Student: The target is large ribosomal subunit protein bL33c from Adiantum capillus-veneris.

Target sequence: MANTKDARVTIALECTSCIQRKTSGKSAGLCRYTTRKNRRNTPARLELEKYCFHCHKHTLHKESKK

Starting minibinder: SEAALLRGLRFAIQDEIAELEAQGDPDSLELARQAREVLRAKSARRLVRALRRVIERFRDSDDVAAFLRNLRNVARFVADGLANQ

In silico complex, binder last:
Amino acid sequence: MANTKDARVTIALECTSCIQRKTSGKSAGLCRYTTRKNRRNTPARLELEKYCFHCHKHTLHKESKK
Amino acid sequence: SEAALLRGLRFAIQDEIAELEAQGDPDSLELARQAREVLRAKSARRLVRALRRVIERFRDSDDVAAFLRNLRNVARFVADGLANQ
């Protein structure tokens, strides 16, 4: 199934600050976004600043495993 | 507060616009254009309402489905926050 339009995959981005906070047993529903990335152009795990409603600011979000 | 919800909603929409423009396909570019128009709304309620109309227009597009999921989640979060005011 290799064609250039199909290189996009759906991934999840998780707020790293919220993940750290989860170890304390607290979480909310907006620590995570879904997005598409082009595997051909971004083979490494994606990292982006995105707004986190928990932290009330832009925070680093990282692609979850894979 | 309502002002914080509005700021957060605007930030989240702006983040999605940037990612849509980076995608570059026709549906992504058109959704980004319409989302920019949504940002002209001056209250959180008006913005959520306008955003939901835009989401509905693109409901059948596989190319933007992930972004629509994000926008629905943000709209729901903010609408819930407004209801608790």

Tutor: Every structure and every effect on binding here comes from a computational prediction, and none is measured.

Student: The first trial is E19M, in the binder's helix 1. E19 hydrogen-bonds to target T35 and forms a salt bridge with target K50. What does methionine do there?

Tutor: Predicted affinity rises, and this becomes the working design. M19 gives up both polar contacts and lies against target T35 and L48, while binder D63 switches its salt bridge from target R8 to R36. The flexible, nonpolar side chain probably fits this spot better than glutamate does.

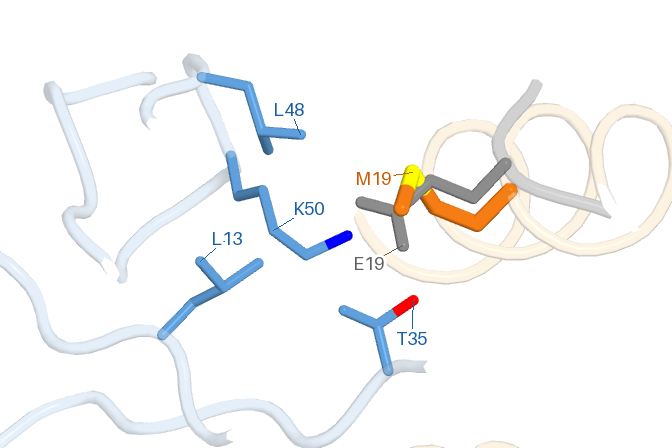
E19M beside target L13, T35, L48 and K50, with the old side chain gray, the new one orange and target residues blue. Here and below, any dashes link polar atoms that lie close in one sampled model; the text counts only contacts that most of the models share.

Student: What about M19Y with N70M? M19 rests on target T35 and L48. N70, in helix 4, touches target Y33 and T34, hydrogen-bonding to both the backbone and side chain of T34.

Tutor: The modelled interaction gets much weaker. Y19 reaches target L46, L48 and the R36 backbone, but M70 keeps only the Y33 contact, and binder A66 also loses its hold on T34. Methionine cannot reproduce asparagine's hydrogen bonds, a plausible cost, although the bulky tyrosine could also be responsible.

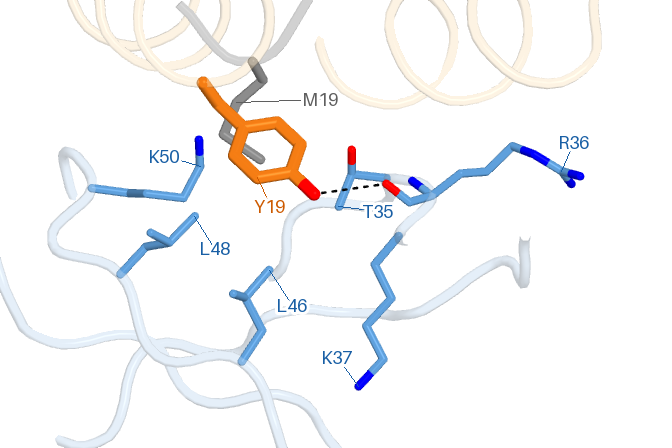
M19Y with target T35, R36, K37, L46, L48 and K50.

Student: In helix 4, F67 leans on target T35 and R69 on target T34. How do F67Y and R69A fare together?

Tutor: They are predicted to be tolerated, with no gain, so the working design stays. Y67 adds hydrogen bonds to target T35 and the R36 backbone, while A69 hardly reaches T34. A gain may offset a loss, or neither change may matter much.

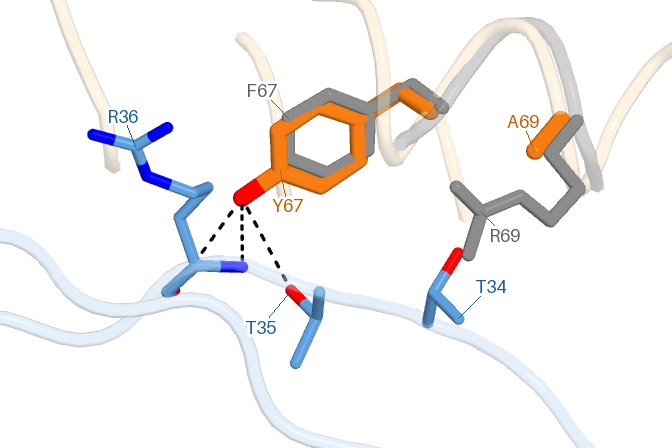
F67Y and R69A with target T34, T35 and R36.

Student: Next come F11Y and S28T. F11, in helix 1, sits against target Y51 and H58, while S28, in helix 2, has no consistent target contact.

Tutor: Predicted affinity holds about level, and the pair is not kept. Y11 meets the same two residues, and T28 still has no stable partner. The aromatic ring seems to do the same job with or without a hydroxyl.

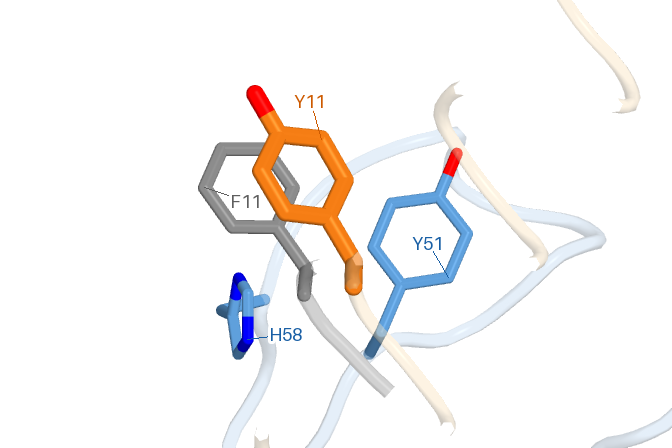
F11Y with target Y51 and H58.

Student: And G8W? That glycine in helix 1 only grazes target Y51 and F53.

Tutor: It is computed to be strongly unfavorable. W8 contacts target L30, Y51 and F53, but binder A12 and V74 both lose F53. The large ring probably crowds the site and displaces existing packing, so a residue can gain contacts while the interface as a whole suffers.

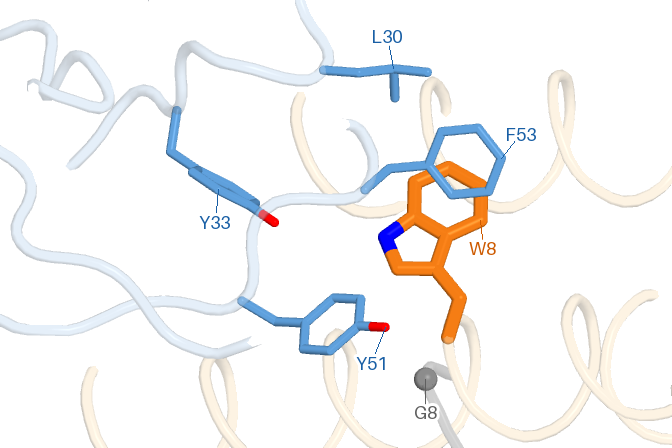
G8W with target L30, Y33, Y51 and F53.

Student: Suppose G8E comes with F11Y. Again G8 is just within reach of target Y51 and F53, and F11 lies on Y51 and H58.

Tutor: The modelled interaction is about as strong as before, so the working design still carries only E19M. E8 hydrogen-bonds to target Y51 and H56 and touches F53, and Y11 keeps the ring's contacts. There is apparently room for a flexible side chain at position 8, though its new bonds may only repay the cost of shedding water.

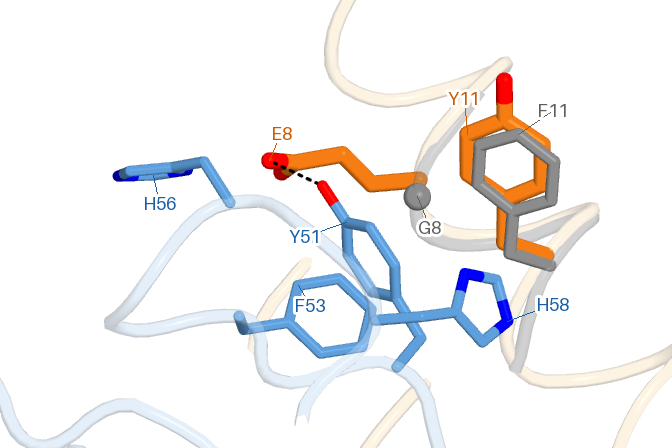
G8E and F11Y with target Y51, F53, H56 and H58.

Student: What happens with D63E and A66P in helix 4? D63 has a salt bridge to target R36. A66 touches target T34 and T35, and its backbone hydrogen-bonds to T34.

Tutor: Predicted affinity rises slightly, and both substitutions enter the working design. P66 keeps alanine's contacts and adds target T10 and R36, whereas E63 only brushes R36. Proline can suit the early part of a helix, and its ring may fill this space more fully, but the trial does not separate the two changes.

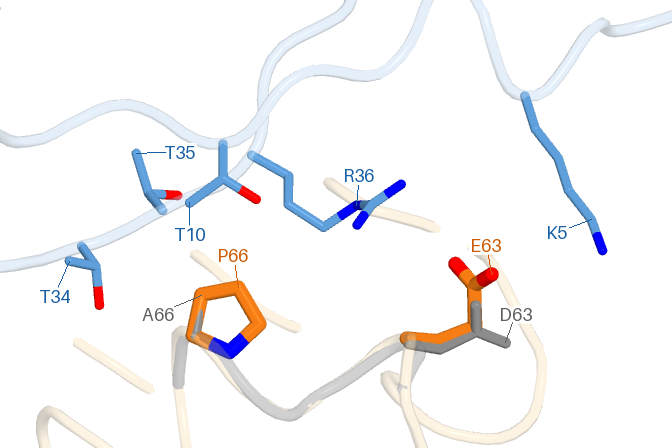
A66P and D63E with target K5, T10, T34, T35 and R36.

Student: Binder F67 rests against target T35. What does F67L do?

Tutor: It is computed to be roughly neutral and is not carried forward. L67 still touches T35, which suggests that this contact does not require an aromatic ring.

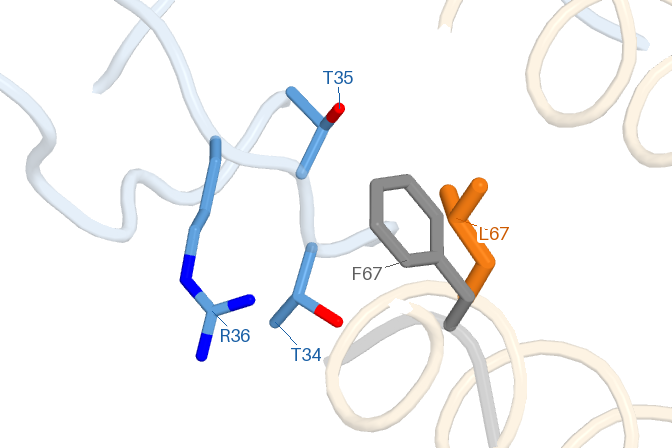
F67L with target T34, T35 and R36.

Student: Now take F11Y with V74G. F11 contacts target Y51 and H58, and V74, in helix 4, contacts target F53.

Tutor: The modelled interaction gets stronger, and the working design takes both. Y11 has the same partners, while G74 scarcely meets F53 and binder V78 loses its packing there. Elsewhere, binder D62 and E63 gain backbone hydrogen bonds to target R36. The helix may settle differently, but the local contacts do not explain the gain, and neither substitution is tested alone.

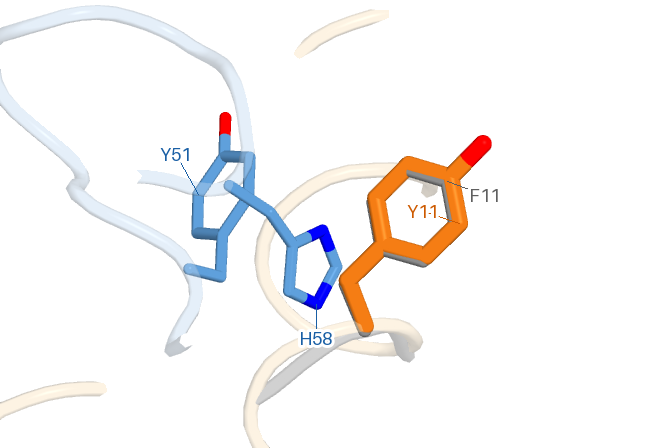
F11Y with target Y51 and H58.

Student: How about M19D, replacing the methionine that lies against target T35 and L48?

Tutor: Predicted affinity barely moves, and M19 stays. D19 trades that packing for a hydrogen bond to T35, and binder E63 gains a salt bridge to target R36. So the earlier benefit of E19M is unlikely to mean that this site simply rejects negative charge. In this background, a short polar side chain seems to serve about equally well.

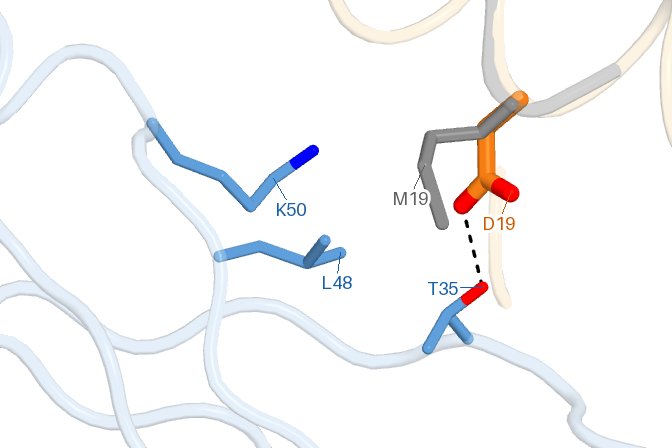
M19D with target T35, L48 and K50.

Student: What if F67, still against target T35, is changed by F67W?

Tutor: Tryptophan is predicted to be tolerated, without earning a place in the working design. W67 hydrogen-bonds to T35 and extends to target R36, while binder P66 loses target T10. The position appears roomy, with little reward for filling it.

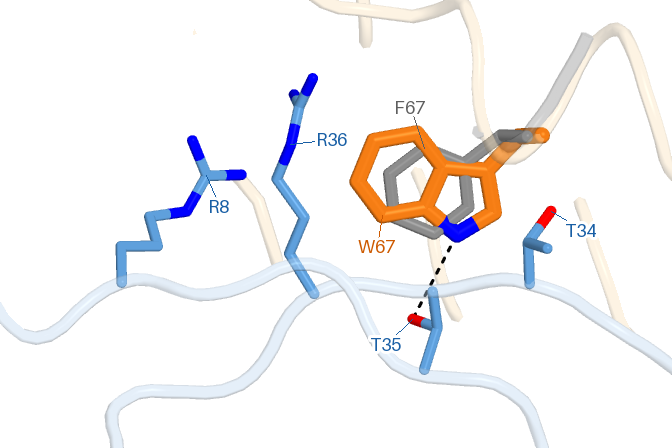
F67W with target R8, T34, T35 and R36.

Student: Another trial pairs G8F with D62E. G8 lightly touches target Y51 and F53, and D62, in helix 4, hydrogen-bonds through its backbone to target R36.

Tutor: Predicted affinity falls sharply. E62 keeps the backbone bond, and F8 sits on Y51 and F53. However, binder A12 loses F53, and binder M19 and F67 both lose target T35. The resemblance to G8W suggests crowding by the ring, though this pair alone cannot establish that.

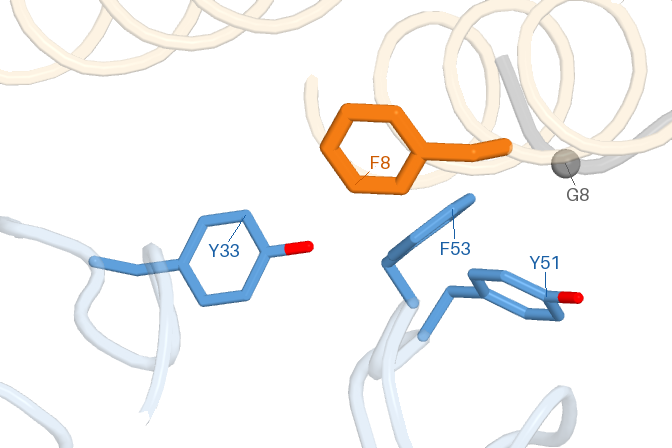
G8F with target Y33, Y51 and F53.

Student: Farther along helix 4, F77 lies against target F53 and H54, and V78 just skims F53. What comes of F77H with V78Y?

Tutor: The pair is predicted to be severely damaging. The binder can no longer be placed reliably on the target, so there are no new contacts to interpret. A more polar ring at 77 might weaken the packing on F53, or tyrosine at 78 might be too large, but both explanations are conjecture.

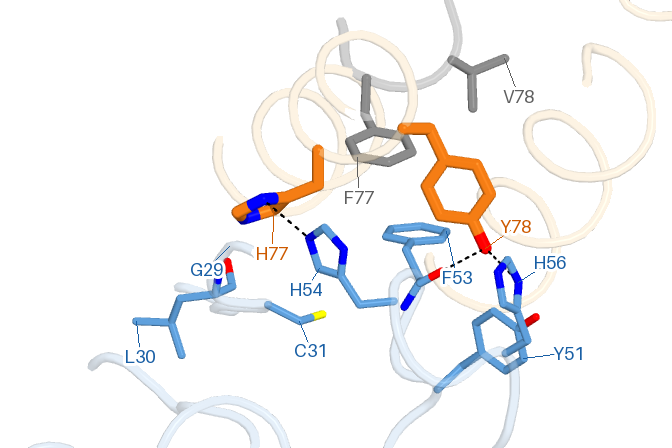
F77H and V78Y, with the old binder laid onto the new pose, beside target G29, L30, C31, Y51, F53, H54 and H56.

Student: And E63D with F67Y? In the working design, E63 has a salt bridge to target R8 and a backbone hydrogen bond to R36, while F67 touches target T35.

Tutor: The modelled interaction is essentially unchanged, and neither is kept. D63 pairs with target K5 and R36, and Y67 again hydrogen-bonds to T35 and the R36 backbone. With several basic target residues nearby, an acidic side chain can probably exchange partners at little cost.

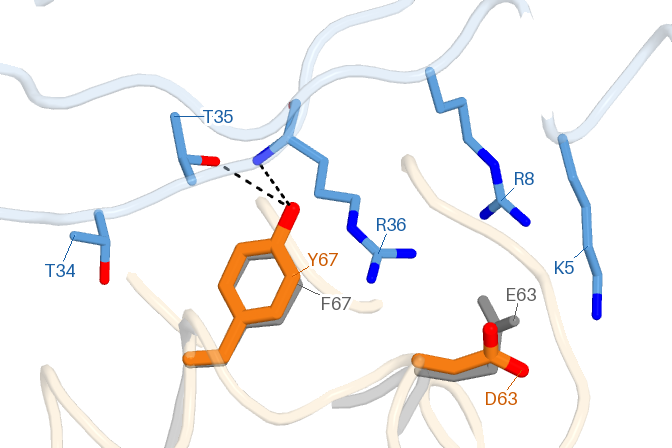
F67Y and E63D with target K5, R8, T34, T35 and R36.

Student: What does D62E do alone, given that D62's backbone bonds to target R36?

Tutor: It is computed to be about neutral, so D62 remains. E62 makes only glancing contact with R36, and binder E63 loses its backbone bond to that residue, so those bonds seem dispensable. This also points to G8F as the likely source of the damage when the two substitutions come together.

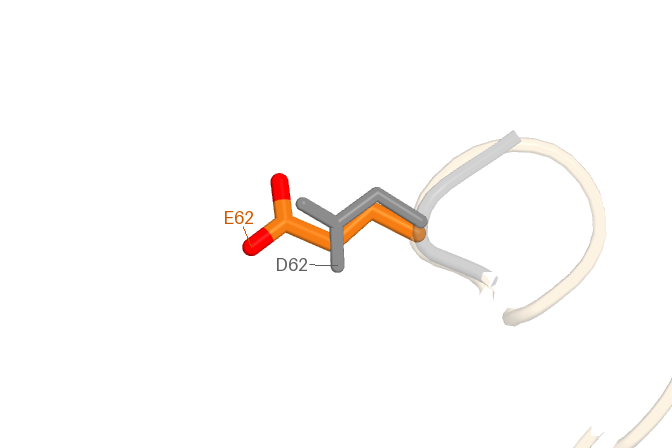
D62E, with no target residue close enough to be drawn.

Student: Consider F67W with R69P. F67 sits on target T35, and R69 on target T34.

Tutor: Predicted affinity stays about the same, as does the working design. W67 covers T35 and R36, P69 hardly meets T34, and binder P66 and N70 lose their packing on T34. Proline within a helix is often disruptive, and the contacts do not explain why it is tolerated here.

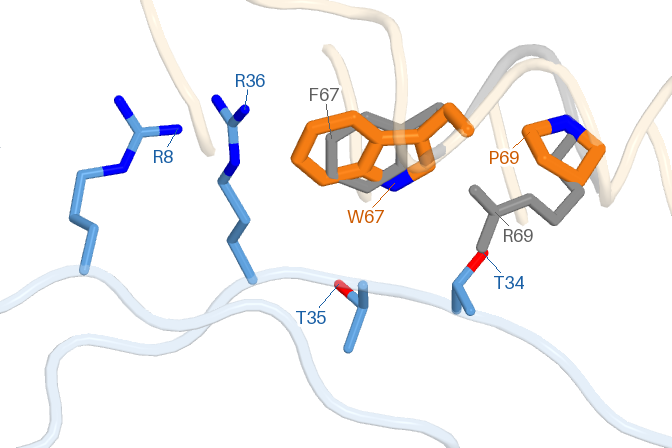
F67W and R69P with target R8, T34, T35 and R36.

Student: What about A12Y and G74Y? A12, in helix 1, rests on target F53, which G74 only grazes from helix 4.

Tutor: Together they are computed to be highly unfavorable. Y12 contacts target Y51 instead of F53, and Y74 touches both. Binder E16 loses its salt bridge to target K50 and hydrogen-bonds to target Y33. Two large rings probably force the helices to sit differently, though the share due to each is unknown.

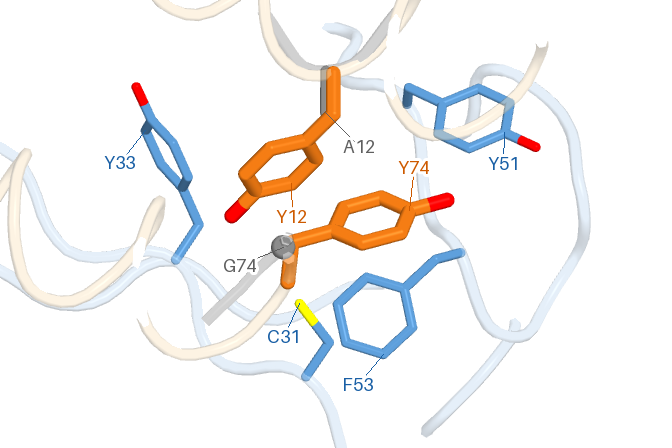
A12Y and G74Y with target C31, Y33, Y51 and F53.

Student: How do V64A and N73D fare? Both positions are in helix 4, and neither has a lasting contact with the target.

Tutor: They are predicted to be tolerated but bring no advantage, and are left out. Neither A64 nor D73 engages the target consistently, which probably explains the small effect.

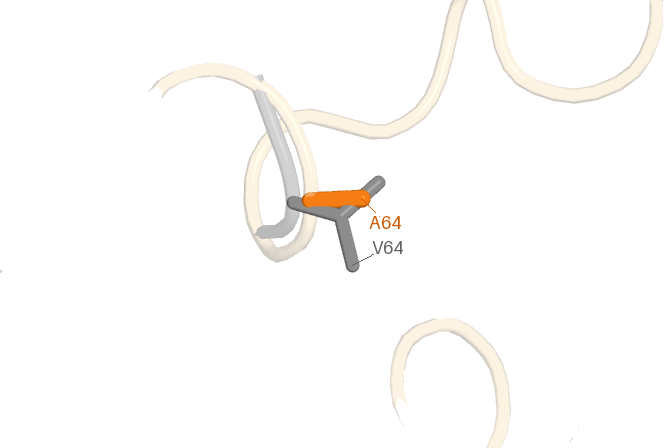
V64A, with no target residue near enough to be shown.

Student: Which design ranks best overall?

Tutor: The working design with F11Y, E19M, D63E, A66P and V74G. Its modelled interaction is far stronger than that of the starting design, and its interface is predicted with confidence.

Its sequence: SEAALLRGLRYAIQDEIAMLEAQGDPDSLELARQAREVLRAKSARRLVRALRRVIERFRDSDEVAPFLRNLRNGARFVADGLANQ

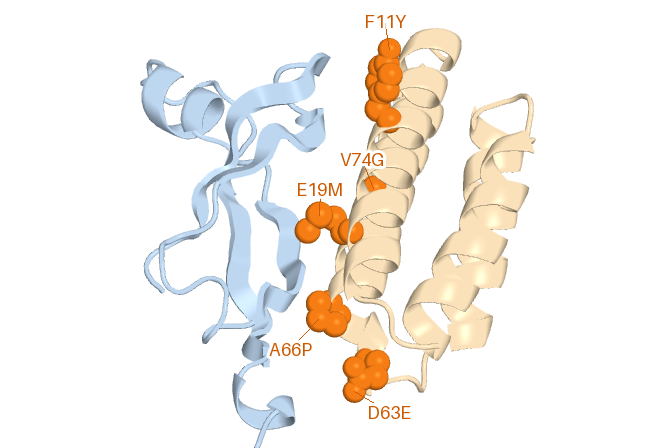
The whole final complex, with the target pale blue, the binder pale orange and side chains that differ from the start as orange spheres.

Student: So what does this target want from a binder?

Tutor: The predictions favor helices 1 and 4 lying closely against the target's strands and its F53 loop. In helix 1, that means an aromatic ring at 11 against target Y51 and H58, and alanine at 12 against F53. At 19, methionine on target T35 and L48 is preferred to glutamate, with aspartate a comparable option. Binder D15 bonds to target H58 and the Y51 backbone, and binder E16 pairs with target K50, although no trial varies either.

In helix 4, the favored arrangement has an acidic residue at 63 near target R8 and R36, proline at 66 and asparagine at 70 holding target T34, glycine at 74, and phenylalanine at 77 on target F53 and H54. Evidence for these comes from paired substitutions, so their individual contributions are uncertain. Positions 67 and 69 accept varied side chains, and extra hydrogen bonds from 67 bring no clear predicted gain.

The predictions argue against a large aromatic at 8, and against the pairs A12Y with G74Y, M19Y with N70M, and F77H with V78Y. Overall, they favor preserving the hydrogen bonds to target T34 and leaving room around target Y51 and F53.